# Fitting a minibinder to an ArsR-type protein

Our target is a Lactobacillaceae protein containing an ArsR-type helix-turn-helix domain.

Its sequence, possibly just one domain: MIMKTEMIDELEQIFKLLGNRTRLKIITLLREHTYNVKELVAALEMEQSAVSHQLKLLREAQLVQTTKRGRTVYYYLADSHILILLDNALIHMDHVRRHEECHD

Our starting minibinder, 69 residues long: SPSLSAASIYSPLEDPFEDFVDAFFEVLREEGEDVEARERPLRRYFRRQFERIVARVVAYLRRSERSDA

Predicted structure:
Amino acid sequence: MIMKTEMIDELEQIFKLLGNRTRLKIITLLREHTYNVKELVAALEMEQSAVSHQLKLLREAQLVQTTKRGRTVYYYLADSHILILLDNALIHMDHVRRHEECHD
Amino acid sequence: SPSLSAASIYSPLEDPFEDFVDAFFEVLREEGEDVEARERPLRRYFRRQFERIVARVVAYLRRSERSDA
């Protein structure tokens, strides 16, 4: 069952990528704006090669995408149901703050 | 064994998903959020979403198996 194994492996890879503080911080920044590498380097206070490596991993997993504006490559979040899960967790957290309990 | 079950999909994904959830809370703590008050309901939310993801994968793979016959 090659297709079954590949799908499970891809999901496992995505969760492993999201289980990293640096990669989650990159995703959090990209939720608000598109960024080029230099802007991410400044925001994360990391070496450019390290940031570029993290972006490569995220792009290969299709969690981030790129667009070119002039000579500069900008990164933005892909339209991914996993990333929507993160957004909804943050929204759910705000509801808990304002209510006794949030029920679904 | 070629049989698809929720357990066979759940088992390899559970630890990576828990690591993701733990990292999410670490980022929230670093940003100064009050994680303690929200952790229990958010973990319950994440658990529900994980089980929905597993159910969708099971349904998709079972549909693909019928097509491959």
């Amino acid at each position: 069952m090659i297709m079954k194994t590949e799908m499970i492996d891809e999901l496992e890879q995505i969760f492993k990528l999201l289980g990293n503080r640096t990669r989650l911080k990159i995703i959090t920044l990209l939720r608000e704006h598109t960024y080029n590498v230099k802007e991410l380097v400044a925001a994360l206070e990391m070496e450019q090669s390290a940031v570029s490596h993290q972006l490569k991993l995220l792009r290969e997993a299709q969690l981030v995408q790129t667009t070119k504006r002039g000579r500069t490559v900008y990164y933005y979040l892909a339209d991914s149901h996993i990333l929507i899960l993160l957004d909804n967790a943050l929204i759910h957290m705000d509801h808990v703050r304002r209510h006794e309990e949030c029920h679904d | 064994s070629p049989s698809l079950s929720a357990a066979s999909i759940y088992s390899p994904l559970e630890d990576p998903f828990e690591d993701f959830v733990d990292a999410f809370f670490e980022v929230l703590r670093e940003e100064g959020e009050d994680v303690e008050a929200r952790e229990r309901p958010l973990r319950r939310y994440f658990r529900r979403q994980f089980e929905r993801i597993v159910a969708r994968v099971v349904a998709y793979l079972r549909r693909s198996e019928r097509s491959d016959a």

The site is mostly helical and hydrophobic, taking in the target's Phe15, Leu18, Leu85, Leu86, Ala89 and Met93, along with the charged Arg21 and Arg97. The binder lays two helices against it.

All the structures and binding effects here are computed, not measured. Each round is compared with the baseline, our best design so far.

## Round 1

We try serine in place of Pro2, methionine in place of Leu42 and valine in place of Gln49: a worse predicted binder. Met42 keeps leucine's partners, but Ser2 loses a backbone hydrogen bond to the target's Lys4. Val49 only grazes target Leu85, which the binder's Phe20 and Phe46 also let go. Either loss could matter.

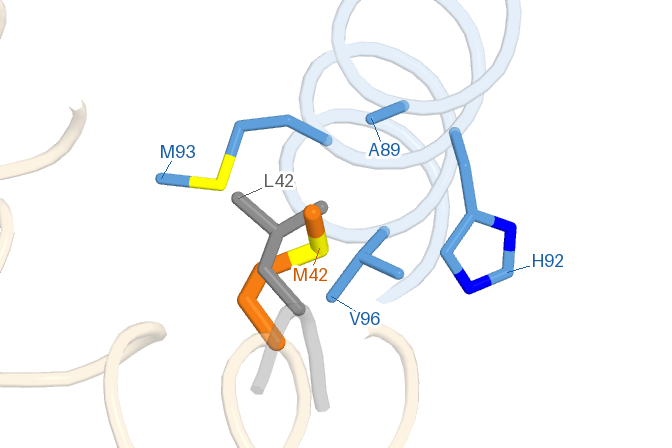
Leu42 to methionine near target His92 and Met93, with the old side chain gray, the new orange and the target blue. Throughout, dashed lines are the polar contacts of just the one model drawn; the text counts only contacts that most of the models share.

## Round 2

The mutant with aspartate in place of Val27 and tryptophan in place of Glu33 is predicted to be strongly affinity-reducing. No reliable complex emerges. Glu33 had no steady partner, whereas Val27 lay against the target's Arg21 and Leu24, so partly burying a charge there is a plausible cause.

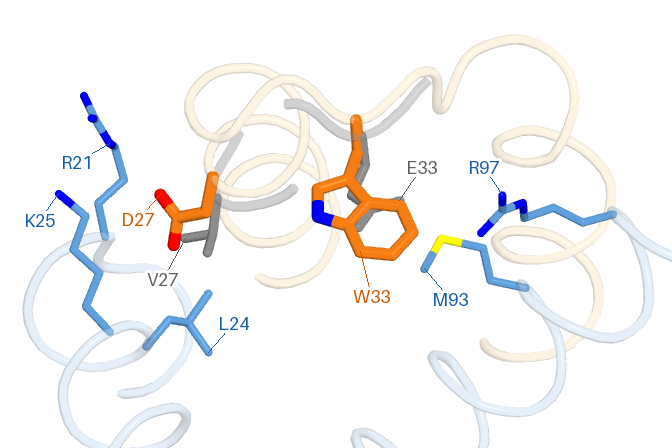
Val27 to aspartate and Glu33 to tryptophan, overlaid on the earlier pose, near target Arg21, Leu24 and Arg97.

## Round 3

The binder is altered by isoleucine in place of Phe25, and its predicted grip tightens. Neither side chain steadily touches the target, and the binder's Leu42 and Phe50 actually lose contacts, so the interface doesn't explain the gain. This becomes our baseline.

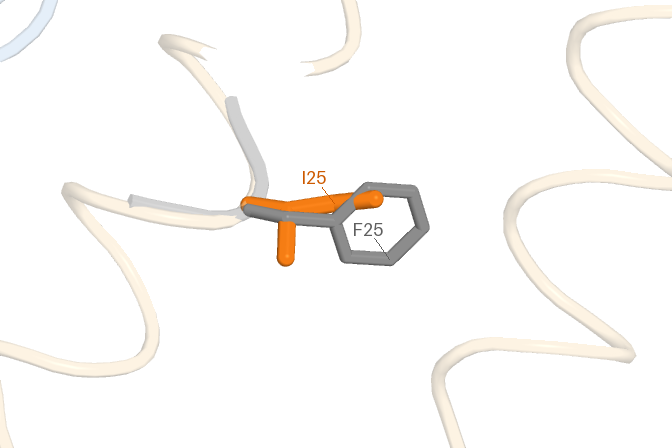
Phe25 to isoleucine, with no target residue close enough to draw.

## Round 4

With isoleucine in place of Asp19 and leucine in place of Arg48, the binding outlook is likely very negative. Asp19 only brushed the target's Gly19 and Arg48 had no regular contact, yet the binder finds no convincing position. Perhaps these spots need polar side chains facing water.

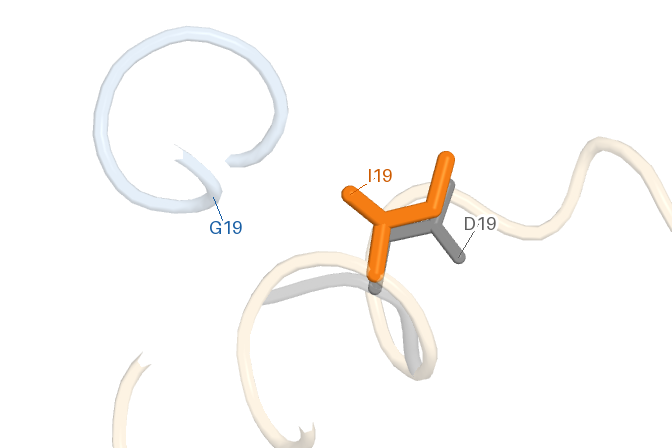
Asp19 to isoleucine, beside target Gly19.

## Round 5

Tyrosine in place of Phe17: a better predicted binder. Both rings rest on the target's Phe15. Tyrosine adds a hydroxyl, but no new hydrogen bond to the target appears, so the reason remains open. We carry Tyr17 forward.

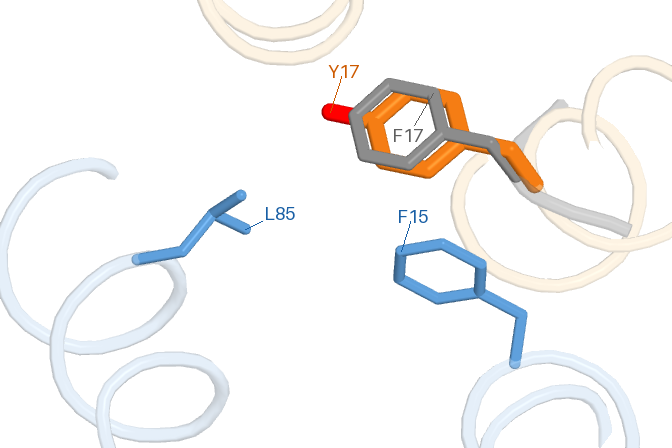
Phe17 to tyrosine, near target Phe15 and Leu85.

## Round 6

Isoleucine in place of Tyr17 is classed, in prediction, as strongly affinity-reducing. The ring that met the target's Phe15 is gone, and the binder's placement becomes uncertain. A short, branched side chain probably cannot stand in for that broad face.

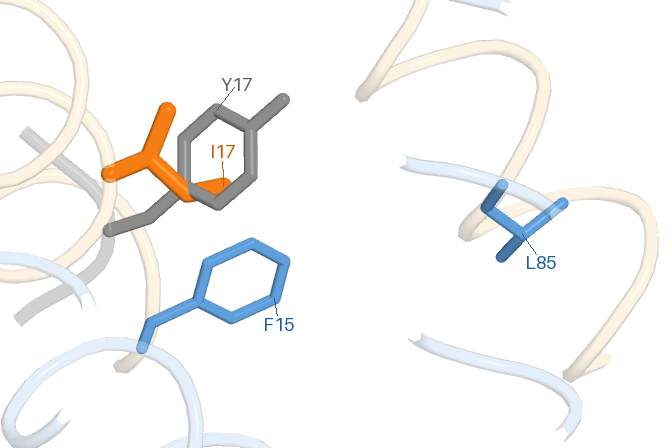
Tyr17 to isoleucine, near target Phe15 and Leu85.

## Round 7

The binder takes glutamate in place of Ser8, alanine in place of Pro16 and phenylalanine in place of Tyr45. Its modelled grip stays about as it was. The first helix gains contact with the target's Phe15 while losing some with Ile8, and Phe45 keeps tyrosine's partners. The baseline stands.

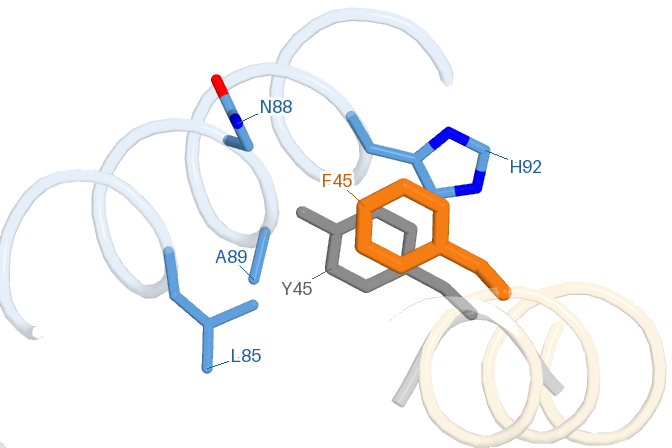
Tyr45 to phenylalanine, near target Asn88, Ala89 and His92.

## Round 8

For glutamine in place of Leu13, leucine in place of Tyr45 and methionine in place of Glu65, the predicted outlook is sharply negative. No dependable complex forms. Leu13 had covered the target's Ile8, Leu11 and Glu12, and Tyr45 its Asn88, Ala89 and His92. Making one polar and removing the other's ring could weaken both patches.

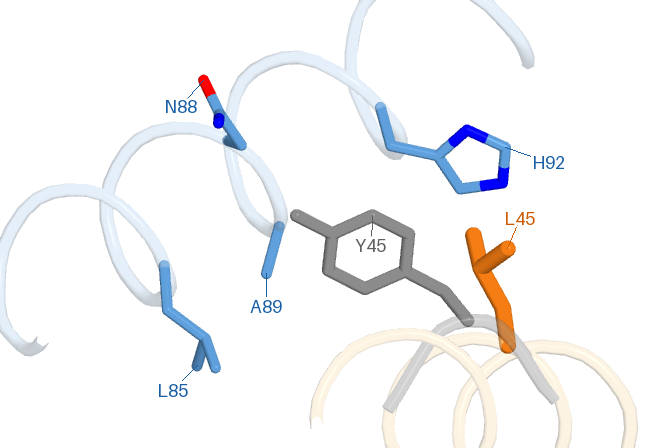
Tyr45 to leucine, overlaid on the earlier pose, near target Asn88, Ala89 and His92.

## Round 9

Methionine in place of Phe20: a far worse predicted binder. The ring sat among the target's Leu18, Leu24, Leu85 and Leu86, and without it the binder cannot be placed reliably. In this baseline, a slimmer, more flexible chain may fill that hydrophobic space poorly.

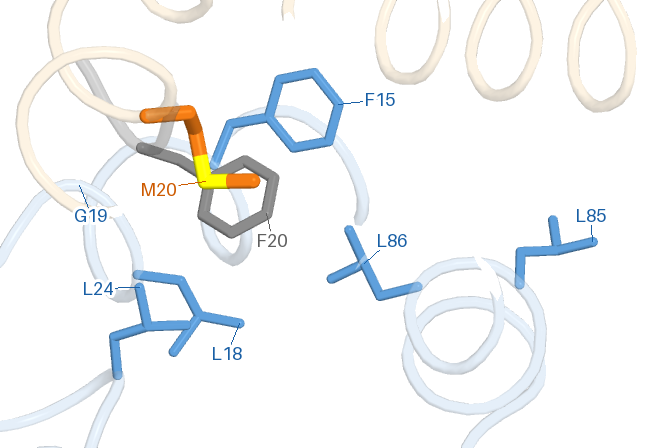
Phe20 to methionine, among target Leu18, Leu24, Leu85 and Leu86.

## Round 10

Our next mutant has threonine in place of Ala23 and arginine in place of both Glu31 and Tyr60; its predicted class is affinity-enhancing. Alanine reached only the target's Gly19, while the larger threonine also reaches Asn20, Arg21 and Leu24. The arginines keep their predecessors' contacts. Threonine is a tempting explanation, but it isn't tested alone. All three enter the baseline.

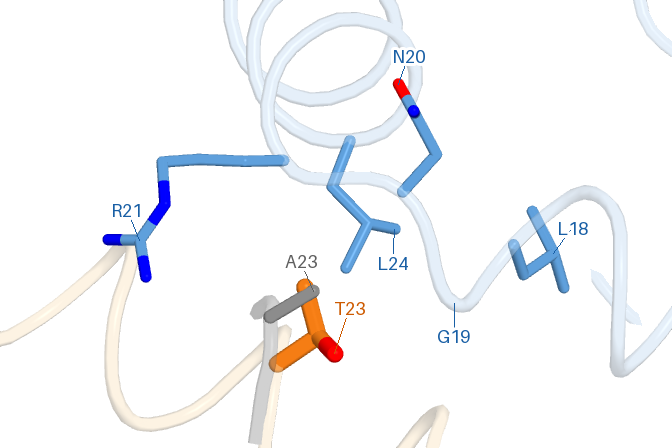
Ala23 to threonine, near target Gly19, Asn20, Arg21 and Leu24.

## Round 11

The binder is altered by tryptophan in place of Phe20, leucine in place of Phe24 and aspartate in place of Tyr45. Its predicted grip loosens greatly, leaving no credible arrangement. Both phenylalanines nestled against target leucines, and Tyr45 hydrogen-bonded to the backbone of target Leu85. Added bulk, a lost ring or a new charge could each be responsible.

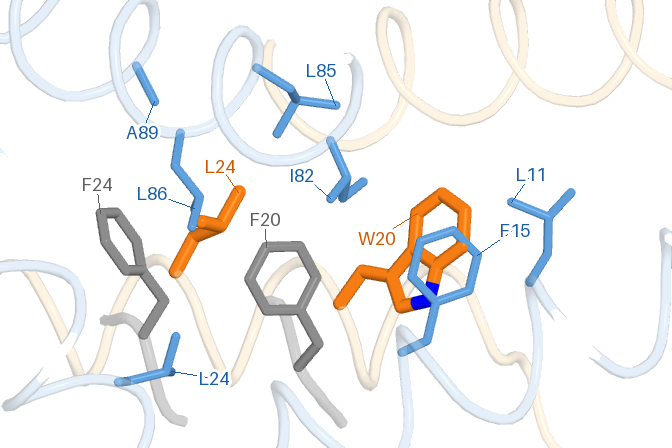
Phe20 to tryptophan and Phe24 to leucine, overlaid on the earlier pose, near target Phe15, Leu24 and Leu86.

## Round 12

With glutamate in place of Ser8 and phenylalanine in place of Tyr45, the binding outlook is likely neutral. Position 8 still has no steady partner. Phe45 trades the hydrogen bond to target Leu85 for packing against that residue and His92, suggesting the hydroxyl is dispensable. Neither replacement is kept here.

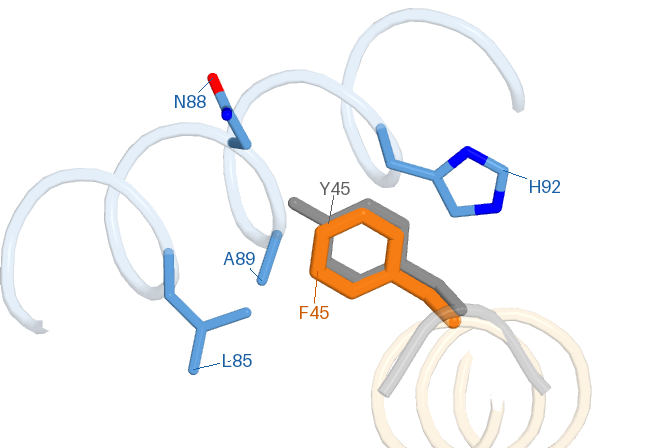
Tyr45 to phenylalanine, near target Leu85, Asn88, Ala89 and His92.

## Round 13

Methionine in place of Phe20, glycine in place of Asp34 and phenylalanine in place of Tyr45: a better predicted binder, and our new baseline. Met20 keeps the target's Leu18 but exchanges the other leucines for Phe15 and Ile82. Phe45 meets target His92, and Gly34, without a steady contact, may ease the loop's turn.

Remember that methionine alone fared badly in round 9. Its effect apparently depends on the surrounding sequence, though we can't say which difference accommodates it.

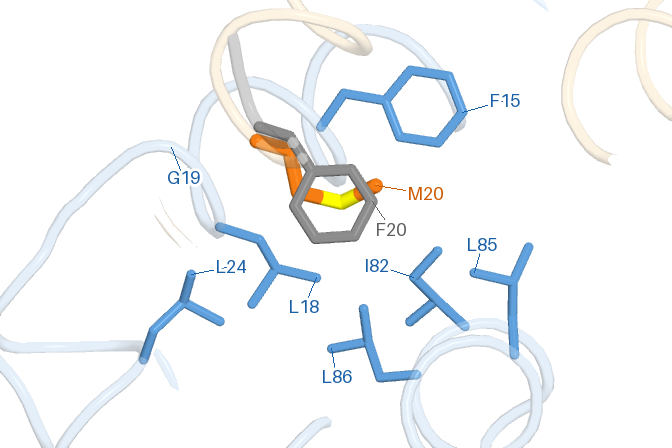
Phe20 to methionine, near target Phe15, Leu18 and Ile82.

## Round 14

The mutant with histidine in place of Tyr17 is computed to be strongly affinity-reducing. We get no trustworthy complex. Histidine is aromatic, but smaller and more polar than tyrosine or phenylalanine, and presumably a poorer partner for the target's Phe15.

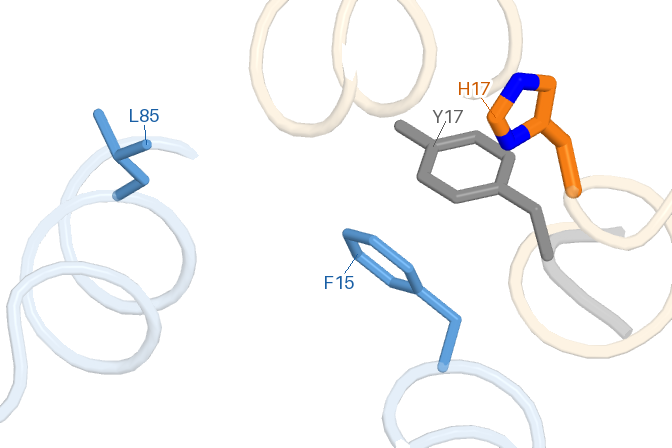
Tyr17 to histidine, near target Phe15 and Leu85.

## Round 15

The binder receives glutamate in place of Ser8 and histidine in place of Glu65. Its expected grip is essentially unchanged. Glu8 stays off the interface, and position 65 loses its contact with the target's Met1, seemingly at little cost. We keep the baseline.

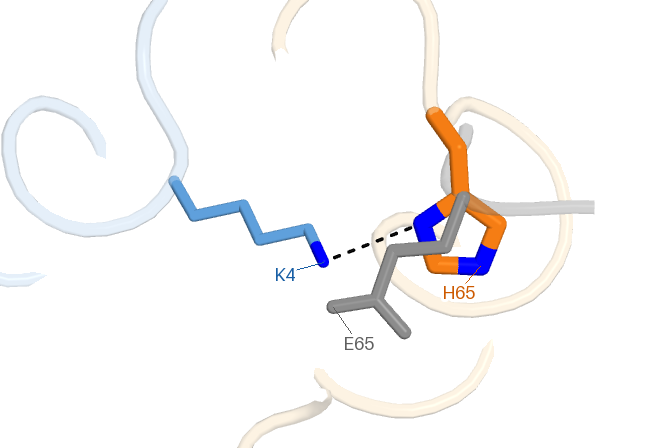
Glu65 to histidine near target Lys4, with the old binder overlaid on the new pose.

## Round 16

For valine in place of both Ile9 and Arg38, the binding outlook is likely positive. Val9 retains only a light touch on the target's Ile8. Val38 still meets target Met93 and Val96, but no longer holds a positive charge beside Arg97, which gains a backbone hydrogen bond with the binder's Gly34. Relieved repulsion is a reasonable inference, although the replacements come together. Both are carried forward.

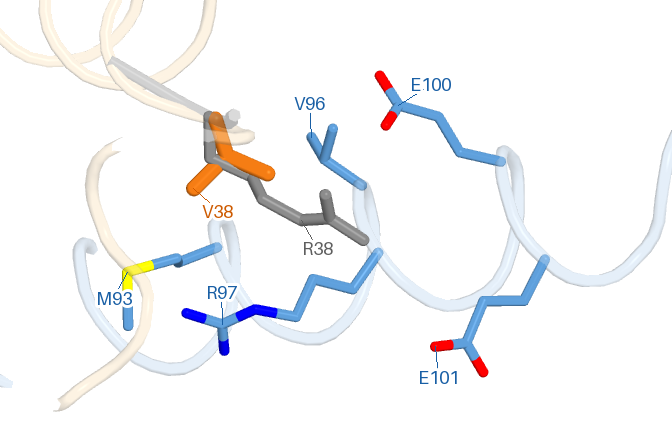
Arg38 to valine, near target Met93, Val96 and Arg97.

## Round 17

Threonine in place of Ser5: no real change in predicted binding. Neither residue engages the target steadily from this loop, so the extra methyl probably has little to do. The baseline holds.

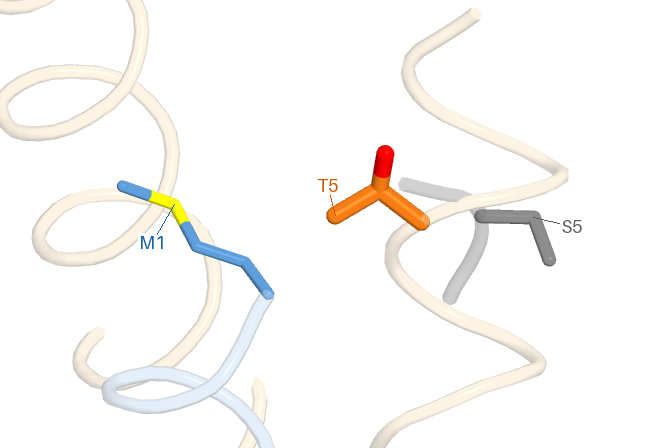
Ser5 to threonine, near target Met1.

## Round 18

This mutant has proline in place of Ser3, methionine in place of Arg31 and glycine in place of Phe46; the prediction is strongly affinity-reducing. No clear binding arrangement survives. Arg31 had formed a salt bridge with the target's Glu32, which methionine cannot make. Phe46 covered target Leu85, Leu86 and Ala89; glycine removes that packing and may destabilize the helix too.

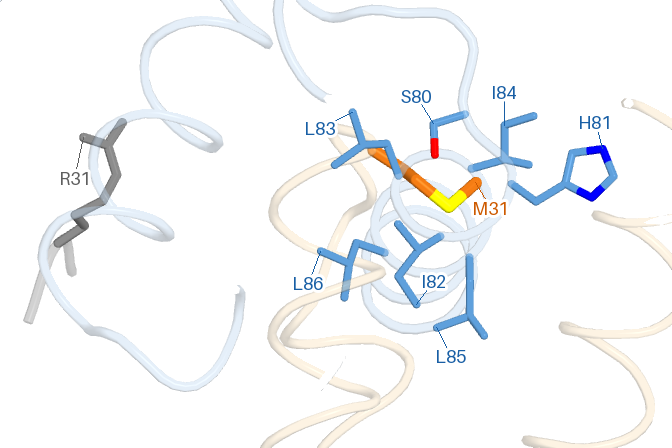
Arg31 to methionine, overlaid on the earlier pose, with target Ser80 through Leu86.

## Round 19

The binder is altered by isoleucine in place of Leu13 and aspartate in place of Val27. Its modelled grip loosens greatly. Ile13 loses the target's Ile8 and Phe15, perhaps because it branches closer to the backbone. Asp27 leaves target Arg21 and only skims Lys25, despite their complementary charge. The salt bridge to target Glu32 also goes, and we can't divide the blame.

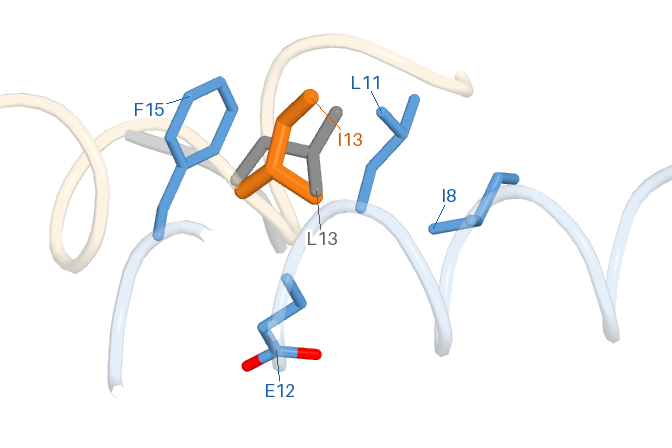
Leu13 to isoleucine, near target Ile8, Leu11, Glu12 and Phe15.

## What the target wants

Our best design comes from round 16, with a confidently modelled interface and far better predicted binding than the start.

Its sequence: SPSLSAASVYSPLEDPYEDMVDTFIEVLRERGEGVEAVERPLRRFFRRQFERIVARVVARLRRSERSDA

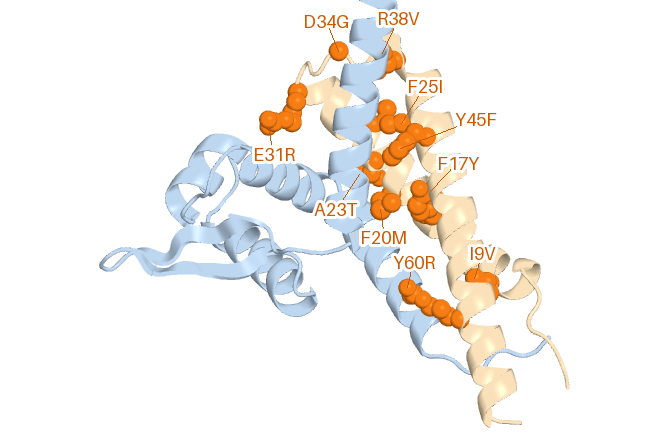
The final complex, with the target pale blue, the binder pale orange and side chains that differ from the start as orange spheres.

On the binder's first helix, the predictions favor leucine at 13 and a six-membered aromatic ring at 17, preferably tyrosine, both against the target's Phe15. They favor hydrophobic side chains at 20, 24 and 27, with methionine at 20 succeeding only in the later sequence. Thr23 and Arg31, adopted together, supply close packing and a salt bridge to target Glu32.

On the second helix, they favor aromatic rings at 45 and 46 around the target's Ala89, and an uncharged residue such as valine at 38, near target Arg97.

The clearest things to avoid are isoleucine and histidine at 17. With less certainty, because these come with other replacements, the predictions also discourage aspartate at 27, replacing Leu13, making 19 and 48 hydrophobic, and removing the rings at 24, 45 or 46.